# Mutating an antibody Fv against a thiamine-binding protein domain-containing protein

The target is a thiamine-binding protein domain-containing protein from Cyanobacteria bacterium HKST-UBA01.

Target sequence: MKVIADISIVPMGAGPSVSKYVKIAHKILVDADLNARLCPYGTVVEGEYDDVAQAIKQAMQSVFDAGIQRVTMTIKMGARTDKEQTAQDKIDAVLKD

Starting Fv, with heavy and light chains each numbered sequentially: VH: EVQLQQSGAELVRPGASVKLSCTTSGFTFNKYSMHWVKQRPEQGLEWIGRLNLLFRTTKYDPKFQGKATITVDTSSNTAYLHLSSLTSEDTAVYYCDGEHLTEIVTYWGPGTSVTVSS VL: DIVMTQSPSSLTVTTGEKVTMTCKSSQSDYISEFLDNFLTWYQQKPGQSPKLLIYWASERFSGVPDRFTGSGSGTDFTLSISGVQAEDLAVYYCQNYFGAIPTFGAGTKLELK

In silico complex, binder last:
């Protein structure tokens, strides 16, 4: 099942260093080869559900491995079965007219 | 201690293929990406591609698509760079480097010289 | 993708001088300040492989002398050497590890008079 997901990771207790941990997590999502795109409030990925889920788990784990003890994530995920649609296709549809 | 060892120098003819190896020790394999970098004589560094050992994904610079293939043998902690259809443009030193996925530090091998002579 | 521009291409100095070299990325600008810390500096001495010098734009790798300082943010980064020594003769490369393709700059060659 192909999905598009917008992922926001909030490392709790990071203080002024929060951007470092977000950058680590984003790098993991890039390395997962899911067409990762950084946005102001998160990272958009697209791919098979199981691959996206694995990447989300590993992105969270990377923040723990860097020394953070609590992470809050917000994930907005969608899929459709009536046609193939990429993240770019969704943007282009909004920009029409 | 993290260490990378690379295979010995290669002298090959145009049109041949070559397989370069990079054996690693002292790191947890699934916490790294293995990168390959080309440096022609008296030139700068060119990134060829990587194999992410956590996800088993590969990425190549488009200039090396069809030229280079990166593989790994996890049982021997060895990464490989396959170069095909060699030309004089492929004469270079080829480095492997291991990137730690969260610390973003890198460890470099000593390089392998490949000479393609007509 | 991202182009890394280093300047100058070469420097000729005497021992004890302060040296400064720059690395500029071409990435799209409204997010650049958010993304800036994957910049890496390498030192390559003649006949040797590159060695990690600075990562996270400003963090010295283990064993790197205090005379090496990385700084900068956004798209503009600087490597400084306070009190250049003979052993610092090398080509210095920057690399951006943030993008899908981690590109290198063309290098800055440091020479003694």
């Amino acid at each position: 099942m192909k999905v598009i997901a917008d992922i926001s990771i909030v490392p709790m207790g990071a203080g002024p260093s929060v951007s470092k941990y977000v950058k680590i997590a984003h790098k993991i999502l890039v390395d997962a080869d899911l067409n990762a795109r950084l946005c102001p409030y998160g990272t958009v990925v697209e791919g098979e559900y199981d691959d996206v889920a694995q990447a989300i788990k590993q992105a969270m784990q990377s923040v723990f491995d860097a020394g953070i003890q609590r992470v809050t994530m917000t994930i907005k995920m969608g899929a459709r079965t009536d046609k193939e649609q990429t993240a770019q296709d969704k943007i282009d549809a909004v920009l029409k007219d | 201690e993290v260490q990378l060892q690379q295979s010995g120098a290669e002298l090959v003819r145009p049109g041949a293929s070559v397989k370069l190896s990079c054996t690693t020790s002292g790191f947890t394999f699934n916490k790294y990406s293995m990168h390959w970098v080309k440096q022609r004589p008296e030139q700068g560094l060119e990134w060829i591609g990587r194999l992410n050992l956590l996800f088993r994904t590969t990425k190549y610079d488009p200039k090396f698509q069809g030229k280079a293939t990166i593989t790994v043998d996890t049982s021997s902690n060895t990464a490989y760079l396959h170069l095909s259809s060699l030309t004089s443009e492929d004469t270079a030193v080829y480095y492997c480097d291991g990137e730690h996925l969260t610390e973003i530090v890198t460890y470099w091998g000593p390089g392998t010289s490949v000479t393609v002579s007509s | 993708d991202i182009v890394m521009t280093q300047s100058p291409s070469s420097l000729t100095v005497t021992t004890g001088e302060k040296v400064t070299m720059t690395c500029k990325s071409s990435q799209s600008d409204y997010i650049s300040e958010f993304l800036d810390n994957f910049l890496t500096w390498y030192q390559q001495k003649p006949g040797q492989s590159p060695k990690l010098l600075i990562y996270w734009a400003s963090e010295r790798f283990s064993g790197v002398p205090d005379r090496f300082t990385g700084s900068g943010s956004g798209t503009d980064f600087t490597l400084s050497i306070s009190g250049v020594q003979a052993e610092d003769l090398a080509v210095y490369y920057c690399q951006n590890y943030f993008g899908a393709i981690p590109t290198f700059g063309a290098g800055t060659k440091l020479e003694l008079k």

Every structure here is predicted, and every binding outcome is inferred from those predictions rather than measured.

## Light L35F

Q: Light L35, in CDR-L1, rests against target L38. What does an aromatic ring do here?

A: Predicted binding is about the same, so leucine stays. Phenylalanine lies against target K23 and H26 instead, while light Y30 picks up target L38 and C39, apparently an even trade.

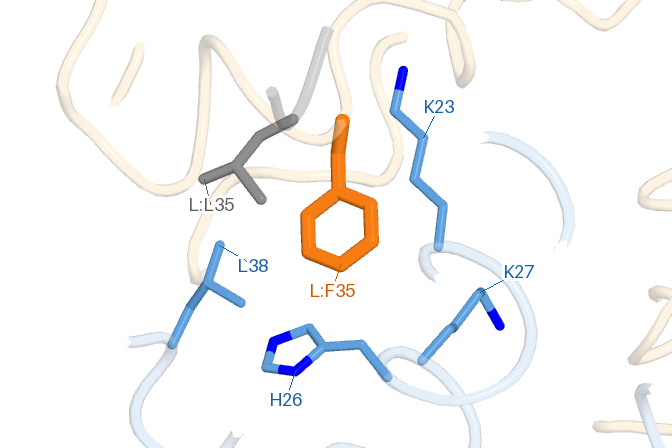
Light L35F near target K23, H26, K27 and L38, with the old side chain gray, the new one orange and target residues blue. These views use one predicted model apiece and draw its polar contacts as dashes; the discussion ignores those that don't recur across predictions.

## Heavy L54P

Q: Heavy L54, in CDR-H2, touches target Q58. How does proline compare?

A: This candidate is a poorer predicted binder and is set aside. The proline backbone hydrogen-bonds to target Q54, but heavy N52 and F55 lose contacts with target D31, and light D36 loses its salt bridge to target K23. Proline's rigidity may shift how the binder sits.

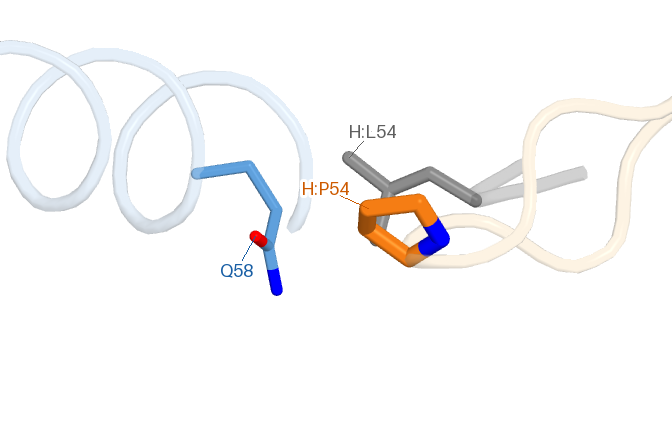
Heavy L54P beside target Q58.

## Heavy F55H

Q: Heavy F55, in CDR-H2, nestles among target helix residues I28, D31, A32, Q54, A55 and Q58. What happens with histidine?

A: Predicted binding is weaker, and phenylalanine stays. Histidine hydrogen-bonds to the target I28 backbone but packs only against target A32, A55 and Q58. Its smaller, polar ring probably fills the site less well.

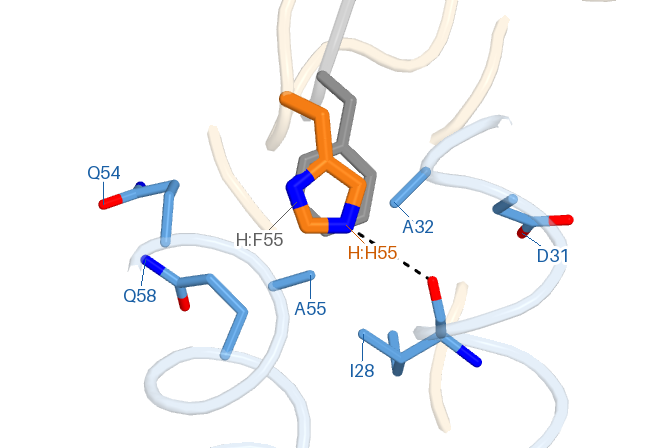
Heavy F55H among target I28, D31, A32, Q54, A55 and Q58.

## Light W56F

Q: Light W56, in CDR-L2, covers target K20, K23 and I24. Does ring size matter?

A: Predicted binding hardly changes, so tryptophan remains. Phenylalanine still reaches target K20 and I24, which seems to be enough.

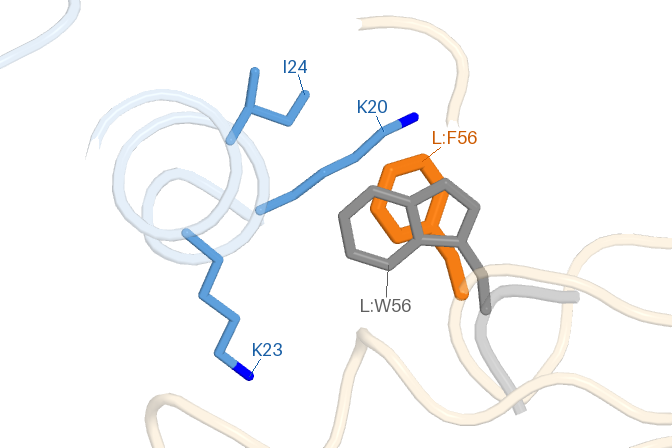
Light W56F with target K20, K23 and I24.

## Heavy T57N

Q: Heavy T57, in CDR-H2, hydrogen-bonds to the target D31 backbone and touches target D33. How does asparagine fare?

A: It gives a better predicted binder, which becomes the best design so far. Asparagine keeps the backbone bond and also hydrogen-bonds to target D33. Heavy R50 moves its salt bridge from target D31 to D33 and bonds to the D31 backbone, while heavy N52 loses its bond to target D31. The gain may come from this whole rearrangement more than from any single bond.

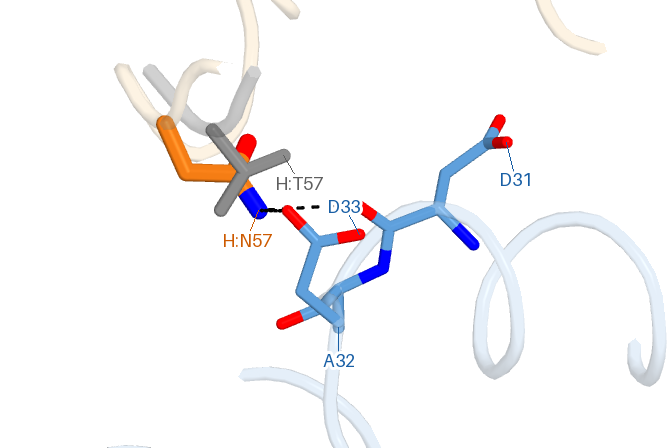
Heavy T57N beside target D31, A32 and D33.

## Heavy R50V

Q: Heavy R50, in CDR-H2, now holds target D33 and the D31 backbone. What follows from a change to valine?

A: Weaker predicted binding follows, so arginine is kept. Valine makes no lasting target contact, and heavy N57 loses its bond to target D33. This acidic patch likely favors a long, positive side chain.

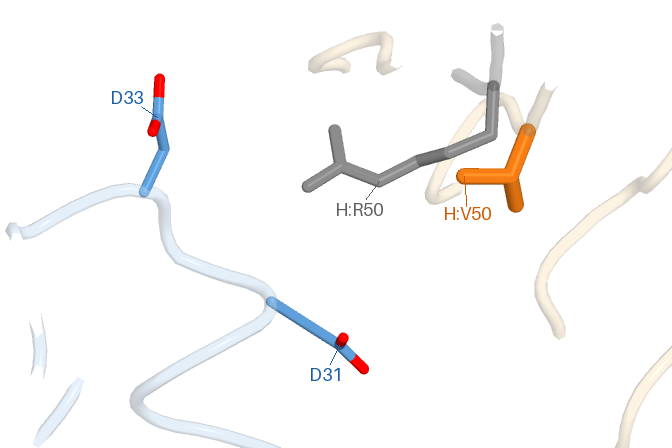
Heavy R50V with target D31 and D33.

## Light N37D

Q: Light N37, in CDR-L1, touches and hydrogen-bonds to target K23. What does a negative charge do?

A: Predicted binding stays level, and the mutation is not kept. Aspartate forms a salt bridge with target K23, but the cost of stripping water from the charges may cancel the benefit.

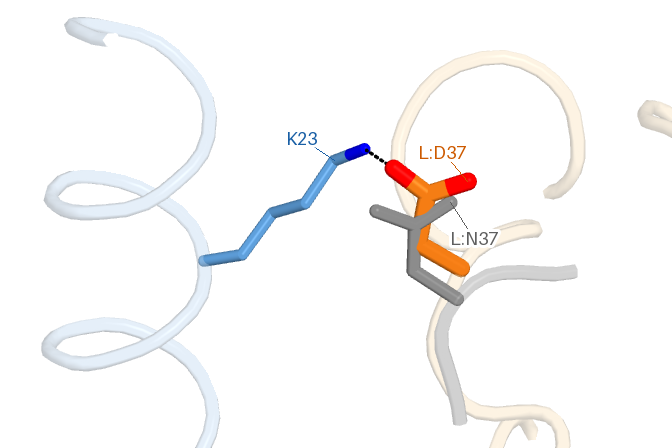
Light N37D beside target K23.

## Heavy F55N

Q: Heavy F55 still sits between the target's I28 and Q58 regions. How does a small amide compare?

A: This is a far poorer predicted binder and is dropped. No reliable bound arrangement emerges, so there are no new contacts to interpret. Losing the ring's broad packing is the likely cause.

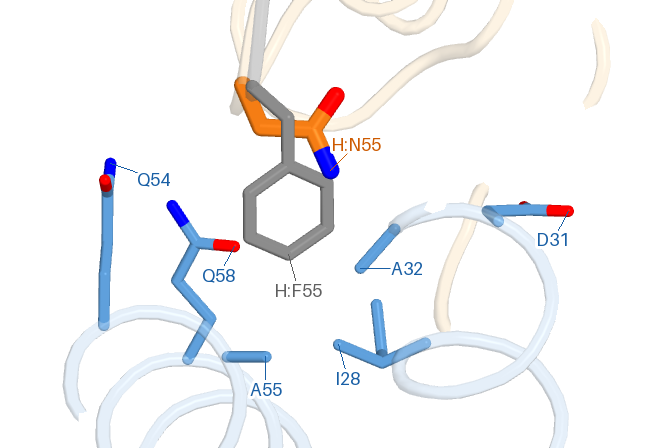
Heavy F55N with target I28, D31, A32, Q54, A55 and Q58.

## Light I31K

Q: Light I31, in CDR-L1, only grazes target L38 and C39. What does lysine change?

A: Predicted binding is similar, so isoleucine stays. Lysine finds no steady partner on the target, and giving up such faint contact probably costs little.

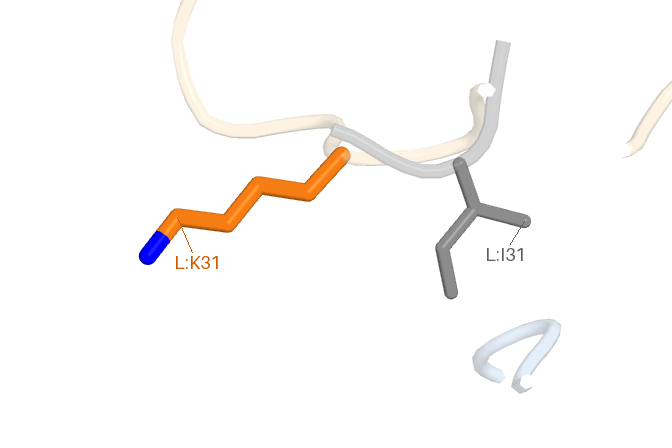
Light I31K, with the old binder laid onto the new pose and no target residue close enough to draw.

## Heavy N57S

Q: Heavy N57 hydrogen-bonds to target D33 and the D31 backbone. What happens with the shorter serine?

A: Predicted binding weakens, and asparagine is retained. Serine bonds to the same partners, so the contacts do not explain the difference.

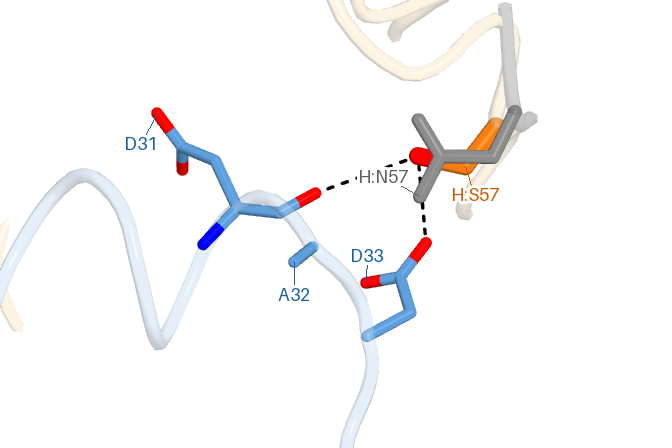
Heavy N57S near target D31, A32 and D33.

## Heavy T102V

Q: Heavy T102, in CDR-H3, lies against target I24 and S62. What if a methyl replaces its hydroxyl?

A: Predicted binding is stronger, and this mutation joins heavy T57N in the best design so far. Valine packs against target S62, D65 and A66, while heavy L54 gains target I28 and light F34 gains target H26 and a backbone hydrogen bond to target K23. A nonpolar group may be easier to bury against this helix.

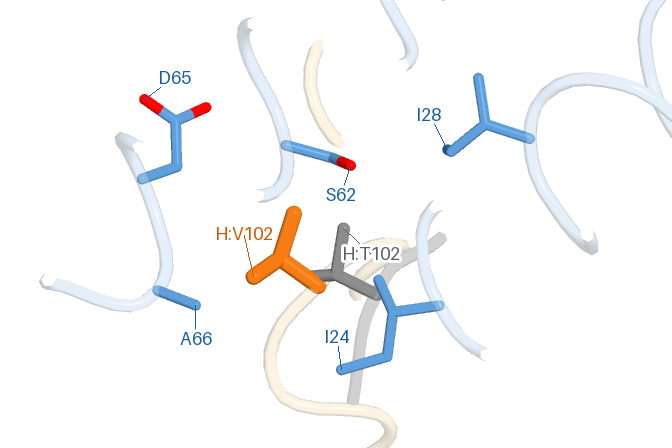
Heavy T102V among target I24, I28, S62, D65 and A66.

## Light L35W

Q: Light L35 now leans on target H26. How does the bulkier tryptophan do?

A: The candidate is a comparable predicted binder and is not adopted. Tryptophan touches target H26 and V30, while heavy N57 loses its bond to target D33. As with phenylalanine, extra bulk seems to bring no net benefit.

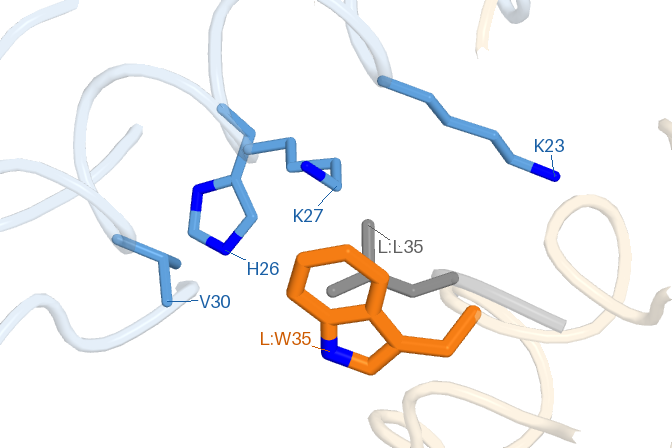
Light L35W near target K23, H26, K27 and V30.

## Heavy F55L

Q: Heavy F55 contacts target I28, D31, A32, Q54, A55 and Q58. What about leucine, which is also hydrophobic?

A: Predicted binding is much weaker, so phenylalanine stays. Leucine retains target D31, A32 and Q58 but misses I28, Q54 and A55, and heavy L54 and N57 also lose contacts. The ring's size and flat shape appear to matter beyond hydrophobicity.

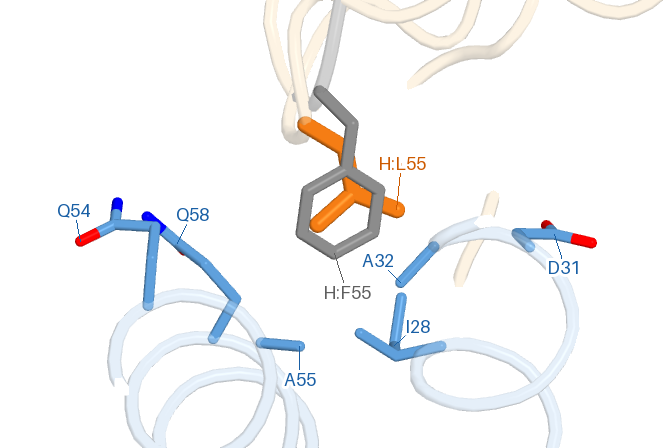
Heavy F55L amid target I28, D31, A32, Q54, A55 and Q58.

## Heavy F55K

Q: The site around heavy F55 includes nonpolar target I28 and A55 as well as acidic D31. How does lysine fare?

A: It makes a much poorer predicted binder and is discarded. The complex cannot be modelled with confidence. A flexible, charged chain is probably a poor substitute for the ring.

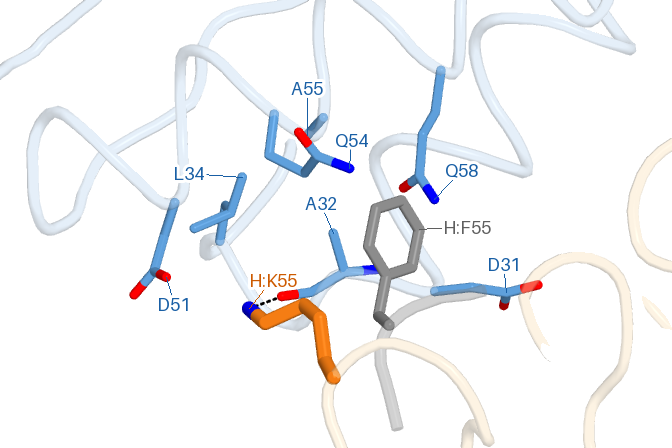
Heavy F55K with target D31, A32, L34, D51, Q54, A55 and Q58.

## Light I31M

Q: Light I31 now rests on target L38. What does the more flexible methionine do?

A: Predicted binding holds steady, and the best design so far is unchanged. Methionine touches the same leucine, apparently doing the same job.

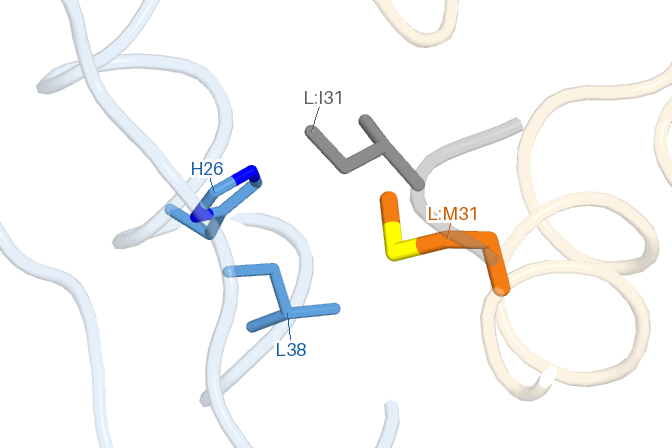
Light I31M beside target H26 and L38.

## Light I31E

Q: Light I31 offers target L38 a nonpolar contact. What happens with glutamate?

A: The result is a better predicted binder and the new best design so far. Glutamate still packs against target L38 and hydrogen-bonds to its backbone and to target H26, although light W56 loses target I24. These bonds, which neither lysine nor methionine makes, probably account for the gain.

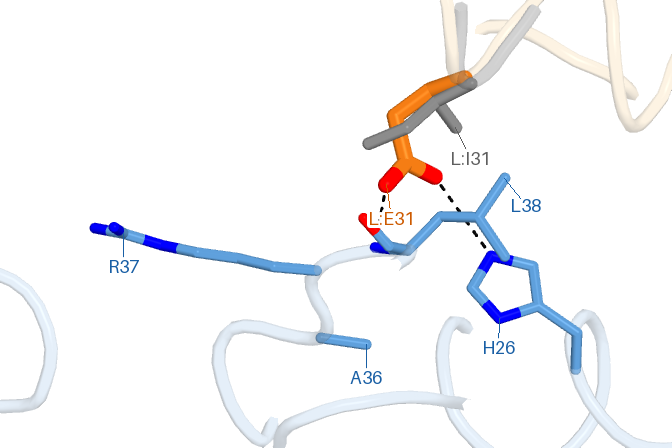
Light I31E near target H26, A36, R37 and L38.

## Heavy K31N

Q: Heavy K31, in CDR-H1, forms a salt bridge with target D65. How does neutral asparagine compare?

A: Predicted binding is essentially unchanged, so lysine remains. Asparagine only brushes target D65, while the heavy L54 backbone gains a hydrogen bond to target Q54. Either the salt bridge contributes little or the new bond may compensate.

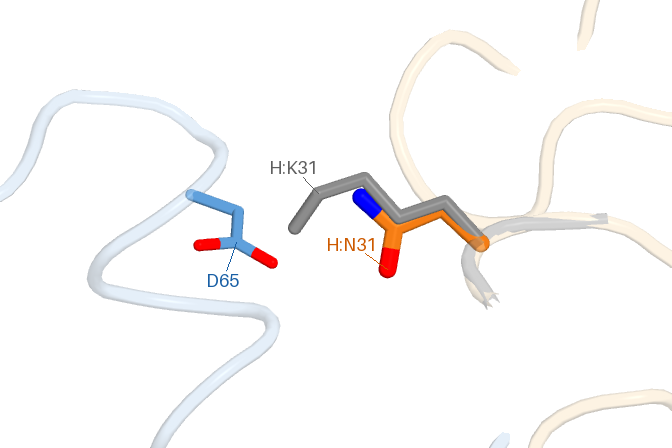
Heavy K31N beside target D65.

## The resulting design

The overall best design carries heavy T57N, heavy T102V and light I31E. It is a far better predicted binder than the start, and its interface is modelled with confidence.

Final sequence: VH: EVQLQQSGAELVRPGASVKLSCTTSGFTFNKYSMHWVKQRPEQGLEWIGRLNLLFRNTKYDPKFQGKATITVDTSSNTAYLHLSSLTSEDTAVYYCDGEHLVEIVTYWGPGTSVTVSS VL: DIVMTQSPSSLTVTTGEKVTMTCKSSQSDYESEFLDNFLTWYQQKPGQSPKLLIYWASERFSGVPDRFTGSGSGTDFTLSISGVQAEDLAVYYCQNYFGAIPTFGAGTKLELK

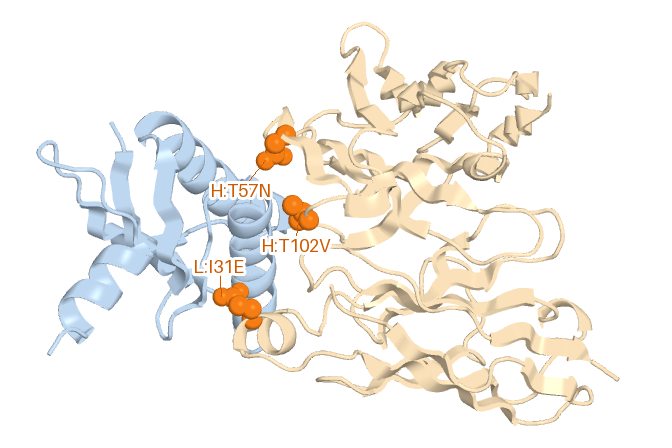
The final complex, with the target pale blue, the binder pale orange and side chains that differ from the start as orange spheres.

## What this target wants

Above all, the predictions favor phenylalanine at heavy 55, against the target helices bearing I28 and Q58. Near target D31 and D33, they prefer asparagine at heavy 57 to threonine or serine. They also prefer arginine to valine at heavy 50, although that arginine is not among the final design's contacts.

At heavy 102, nonpolar valine is favored against target S62, D65 and A66. At light 31, the preference is for glutamate, which can accept hydrogen bonds from target H26 and the L38 backbone. Light 35, 37 and 56 and heavy 31 tolerate the mutations tried, without predicted gain.

The predictions argue against proline at heavy 54 and against every replacement tried for heavy F55, especially asparagine, leucine and lysine.